Engineer: This site mixes exposed hydrophobic side chains with acidic groups and bare backbone, so a binder has to cover the greasy parts without stranding the polar ones. The target is an (S)-ureidoglycine aminohydrolase cupin domain-containing protein from Alphaproteobacteria.

Target sequence: MFAITQGFCPSPLEDWGSVAALGSEILDGDCLASGLMVHGTPDAPVSCGFFACTRGSFRMVYPFNEHATVVEGEVTLTNEATGETRTYGVGDSWFIAKGTPILWRIDVGRFAKNYMAAV

The starting design, an 82-residue minibinder: SKEARKVEKFLEALQKLIDKLEKRDEALYKIAKAAYANIERARTAKGARFHYRYFKANYEVLNPGGEFDDEVDELKDILDAN

Analyst: Every structure and binding change here is a computed prediction, with no laboratory measurement behind it. The binder meets the target through its second and third helices.

Engineer: The first step is K56->E in helix 3, where the lysine grazes target D43. What does that do to binding?

Analyst: Predicted binding weakens. E56 puts a negative charge near D43, so repulsion is the likely cause. Binder Y54 also loses contact with target F64.

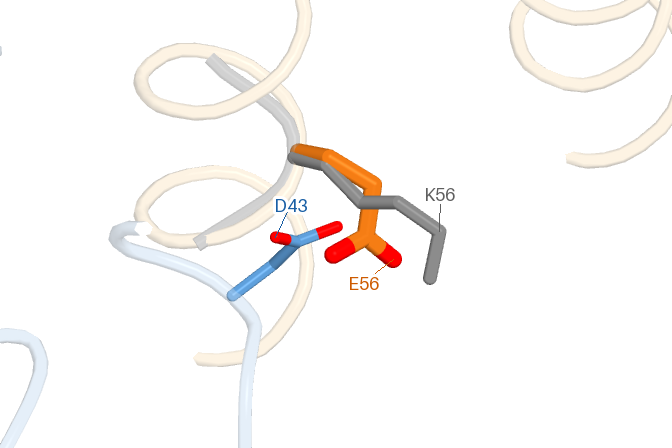
K56->E beside target D43, with the old side chain gray, the new one orange and target residues blue. In every panel, a dashed line is a polar contact in that particular model; some don't hold up in repeat predictions, and the text doesn't count them.

Engineer: H51, also in helix 3, lightly touches target W16, A21 and L22. Which way does binding move with H51->W?

Analyst: Sharply downward in the prediction, with no reliable binding arrangement. The indole is probably too large for this space.

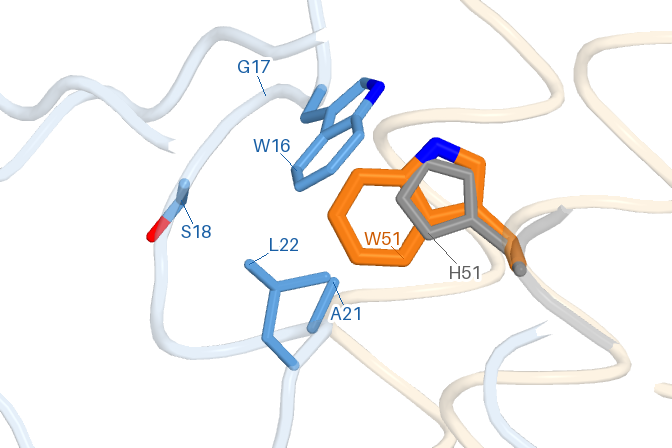
H51->W overlaid on the lead's pose, near target W16, A21 and L22.

Engineer: I31 in helix 2 rests on target G23. Would I31->L bind more weakly or more strongly?

Analyst: Much more weakly, the prediction says, and the placement becomes uncertain. Leucine is the same size but branches farther out, which may fit poorly against the backbone that glycine exposes.

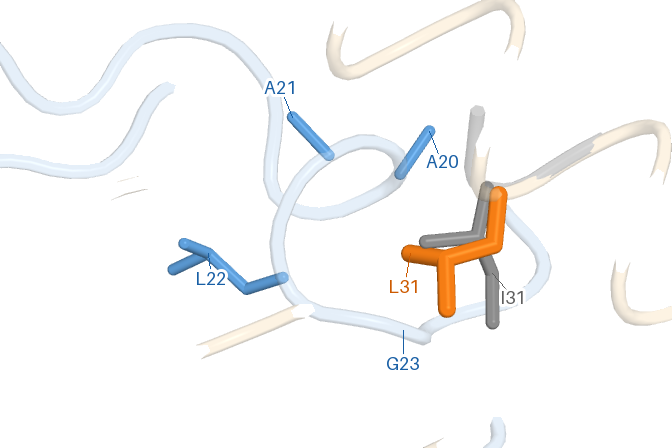
I31->L near target A21, L22 and G23.

Engineer: R41 in helix 2 forms a salt bridge with target D15. Does R41->E destabilize the complex?

Analyst: No, predicted stability is about the same, and we keep the starting design. E41 finds no lasting partner and Y54 leaves target F64, while binder F50 gains target M37 and binder L62 gains target V61. The bridge appears dispensable, perhaps because water competes for it.

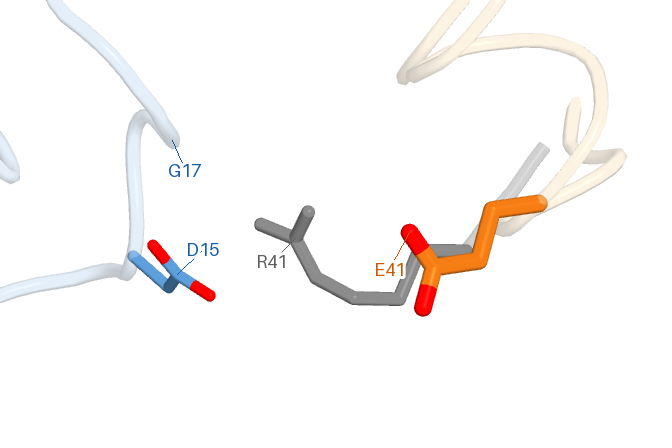
R41->E near target D15 and G17.

Engineer: N58 in helix 3 hydrogen-bonds to the backbone of target L22 and lies against P63. What follows from N58->T?

Analyst: Modelled binding becomes far weaker, with no dependable pose. Threonine is shorter and lacks the amide, so it probably cannot make that backbone bond.

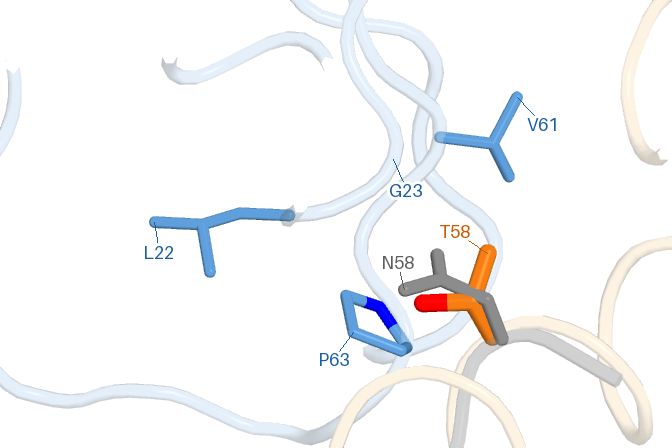
N58->T near target L22 and P63.

Engineer: Its neighbor A57 brushes target P42, D43 and P63. Where does A57->R take binding?

Analyst: Downward, as computed. R57 bonds to the P42 backbone and packs on F64, and binder I31 gains target A21. But binder Y54, N58 and V61 lose target F64, P63 and K98, respectively. The long side chain seems to gain contacts at its neighbors' expense.

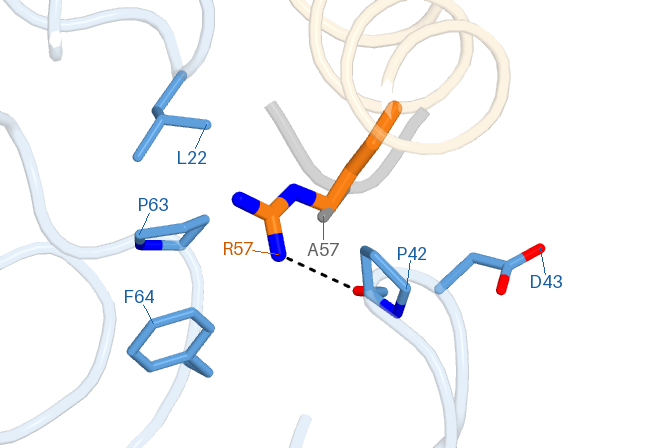
A57->R among target P42, D43, P63 and F64.

Engineer: A35 in helix 2 just reaches target A21. Is A35->R a weaker or stronger binder?

Analyst: It is predicted to be far weaker, without a convincing docked position. There is probably little room for a large side chain where the helix approaches A21.

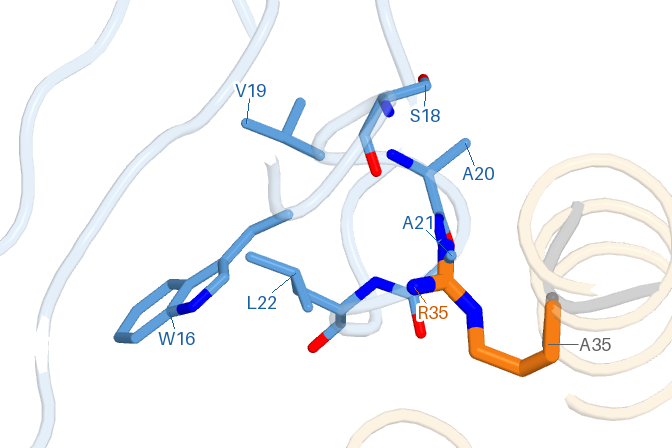
A35->R overlaid on the lead's pose, near target S18, A20 and A21.

Engineer: Now N38->S, A57->Q and N58->E together. N38 in helix 2 lies on target G17, A57 skims P42, D43 and P63, and N58 bonds to L22 and touches P63. Is the association less stable?

Analyst: Yes, much less in the prediction, and no trustworthy pose emerges. Glutamate cannot donate a hydrogen bond as asparagine does, which may matter at 58, but the three effects cannot be separated.

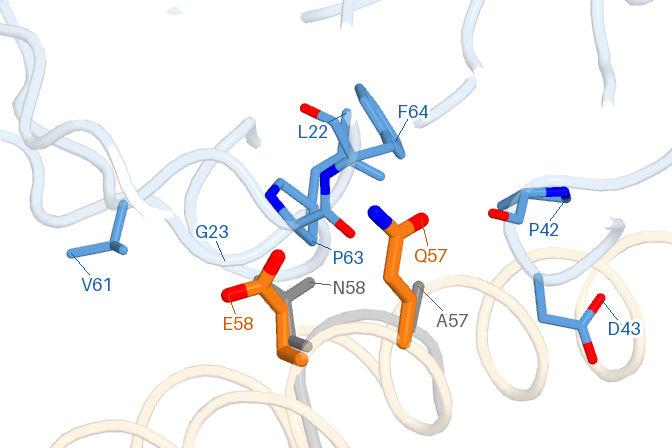
A57->Q and N58->E overlaid on the lead's pose, near target L22, P42 and P63.

Engineer: K46 in helix 3 makes a salt bridge with target E14. What is the effect of K46->E?

Analyst: Binding is expected to weaken. E46 has no stable contact, and Y54 loses target F64, though binder A57 gains target P63 and binder V61 meets the target's own V61. Losing the attraction to E14 is a plausible cause.

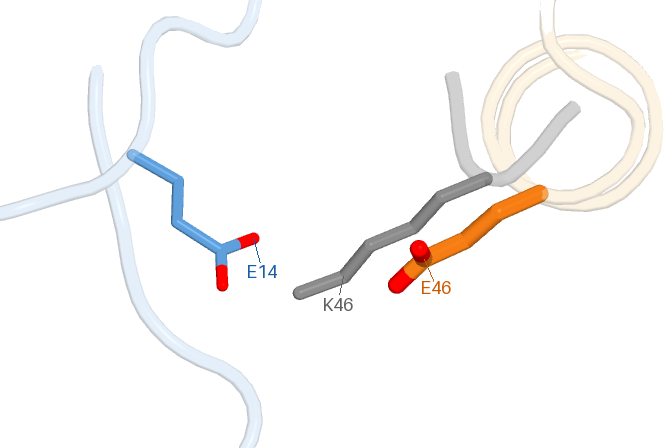
K46->E near target E14.

Engineer: And which direction with K46->I, replacing the same bridging lysine?

Analyst: Steeply down in the model, which finds no secure placement. Both replacements remove the positive charge, suggesting that it matters. The contacts do not explain why isoleucine fares worse than glutamate.

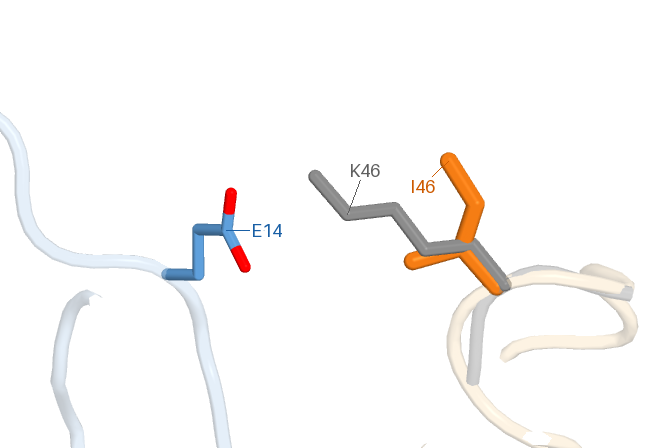
K46->I overlaid on the lead's pose, near target E14.

Engineer: A42 in helix 2 has no consistent target contact. Would A42->M bind more weakly or more strongly?

Analyst: More strongly, by prediction, and it becomes the current lead. M42 grazes target D15, and binder L62 settles on target V61. Methionine may extend the interface's edge, though such light contact explains little.

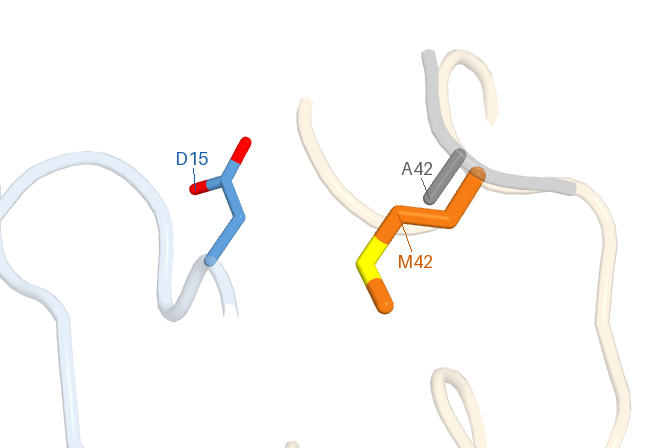
A42->M near target D15.

Engineer: The next step combines R24->K, Y54->Q and E67->D. R24 and E67 sit in loops without steady target contacts, while Y54 in helix 3 covers target L22 and P42. Does stability suffer?

Analyst: Yes, predicted stability falls greatly and the pose is unresolved. Removing an aromatic ring from a hydrophobic patch is the likeliest cause, although the loop substitutions may contribute.

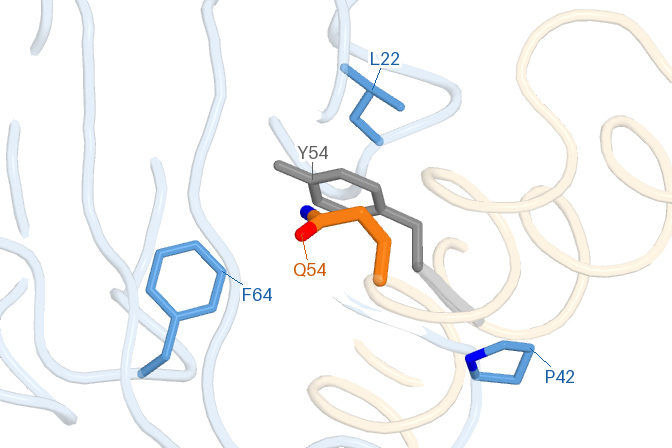
Y54->Q near target L22, P42 and F64.

Engineer: With M42 in place, H51 still lightly touches target W16, A21 and L22. What does H51->W do here?

Analyst: Computed binding again becomes far weaker, with no credible pose. M42 evidently does nothing to relieve the suspected crowding.

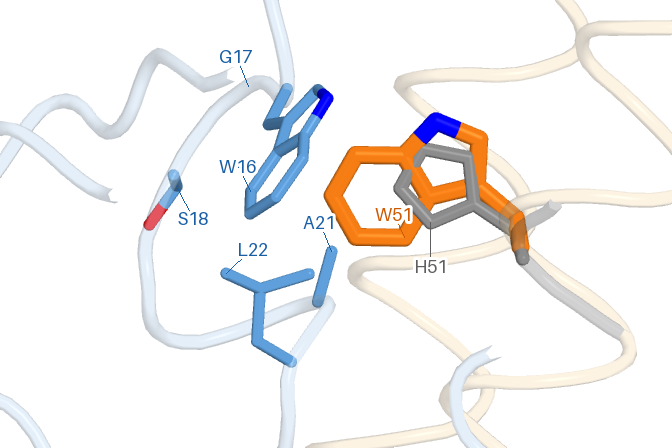
H51->W overlaid on the current lead's pose, near target W16, A21 and L22.

Engineer: Take A35->Y, H51->F and V61->L together. A35 grazes target A21, H51 skims W16, A21 and L22, and binder V61 in helix 3 contacts target V61, P63 and K98. Which way does binding go?

Analyst: Far downward in the prediction. Y35 still only grazes A21, F51 packs on W16 and L22, and L61 keeps only target V61. Binder N38 gains target A21 and the W16 backbone, and binder R49 reaches P42, but binder F50 loses L22 and binder R53 loses T41 and D43. Three larger side chains may shift the helices, with no single culprit identifiable.

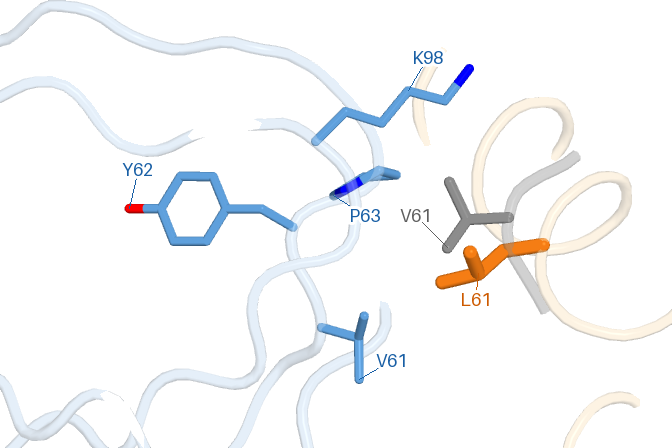
V61->L near target V61, P63 and K98.

Engineer: R53 in helix 3 lies against target T41, P42 and D43. Is R53->G weaker or stronger?

Analyst: Far stronger, the model predicts, so it joins M42 in the current lead. G53 only skims P42 and D43, while binder R49, a turn away, now packs on T41 and forms a salt bridge with D43. Binder N38 also bonds to the target W16 backbone. Glycine usually costs helix stability, but here it may clear the way for a better-placed arginine.

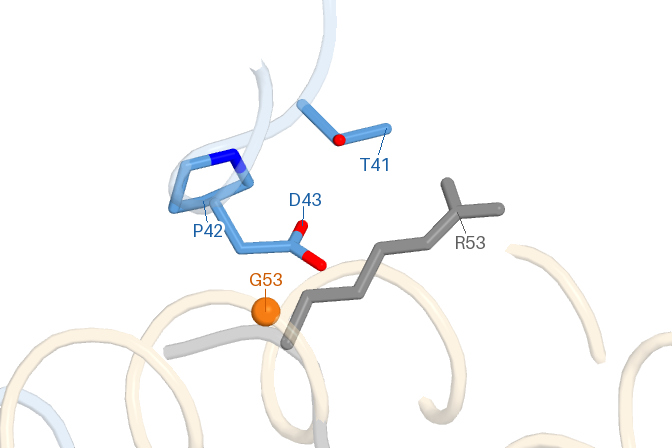
R53->G beside target T41, P42 and D43.

Engineer: Now N38->E, H51->L and Y54->F. N38 has that bond to target W16, H51 brushes W16, A21 and L22, and Y54 covers L22, P42 and F64. Is the complex less stable?

Analyst: No, it is predicted to be more stable, and all three enter the current lead. E38 lies on target G17 and A21 and hydrogen-bonds to the S18 backbone. L51 packs on A21, and F54 keeps the tyrosine's partners. Binder M42 gains target W16, while F50 loses L22. Leucine may fit where larger rings do not, and the tyrosine hydroxyl seems unnecessary, but the credit belongs to the set.

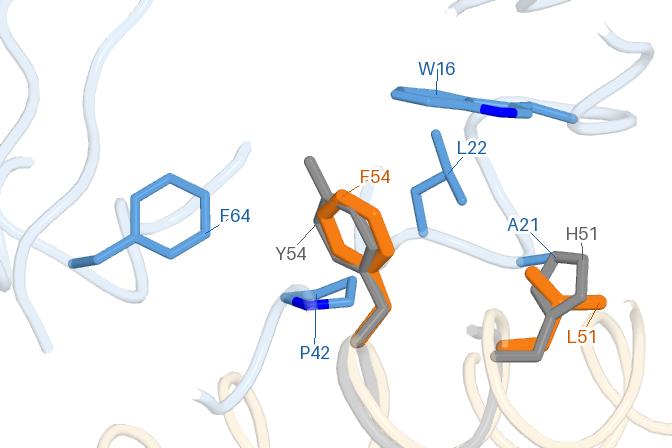
Y54->F and H51->L among target W16, A21, L22, P42 and F64.

Engineer: L62 in helix 3 rests on target V61. What comes of L62->M?

Analyst: Predicted binding is essentially unchanged, so leucine stays. M62 gives up that packing and grazes target G23, suggesting a tolerant position.

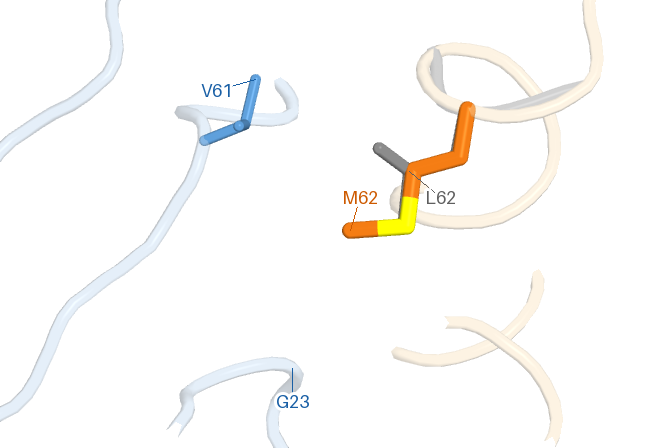
L62->M near target G23 and V61.

Engineer: Which design is best overall, and what does this target want?

Analyst: The best carries N38->E, A42->M, H51->L, R53->G and Y54->F. It is predicted to bind far better than the start, with a confidently modelled interface.

Its sequence is: SKEARKVEKFLEALQKLIDKLEKRDEALYKIAKAAYAEIERMRTAKGARFLYGFFKANYEVLNPGGEFDDEVDELKDILDAN

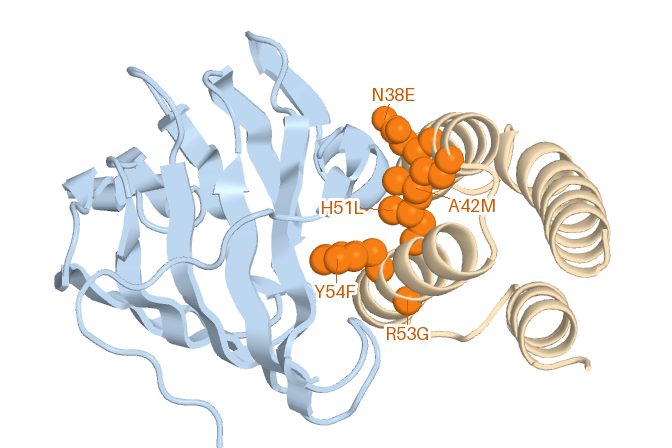
The final complex, with the target pale blue, the binder pale orange and side chains that differ from the start as orange spheres.

Analyst: The predictions favor a closely fitted hydrophobic center. Binder F50 covers target W16, M37 and P42, an aromatic ring at 54 covers L22, P42 and F64, and L51 meets A21. Methionine at 42 reaches target W16, and binder V61 rests on target V61, P63 and K98. Along target A20 to G23, they favor isoleucine at binder 31 and alanine at 34 and 35.

Among polar groups, they favor binder N58 bonding to the L22 backbone and, as part of a set, E38 bonding to that of S18. Positive charge is preferred at binder 46, facing target E14, and R49 pairs with D43 once glycine occupies 53. The bridge from binder 41 looks optional, and 62 accepts leucine or methionine.

They disfavor bulk at binder 35, 53 and 57, tryptophan at 51, glutamate at 46 or 56, and even modest changes such as leucine at 31 or threonine at 58.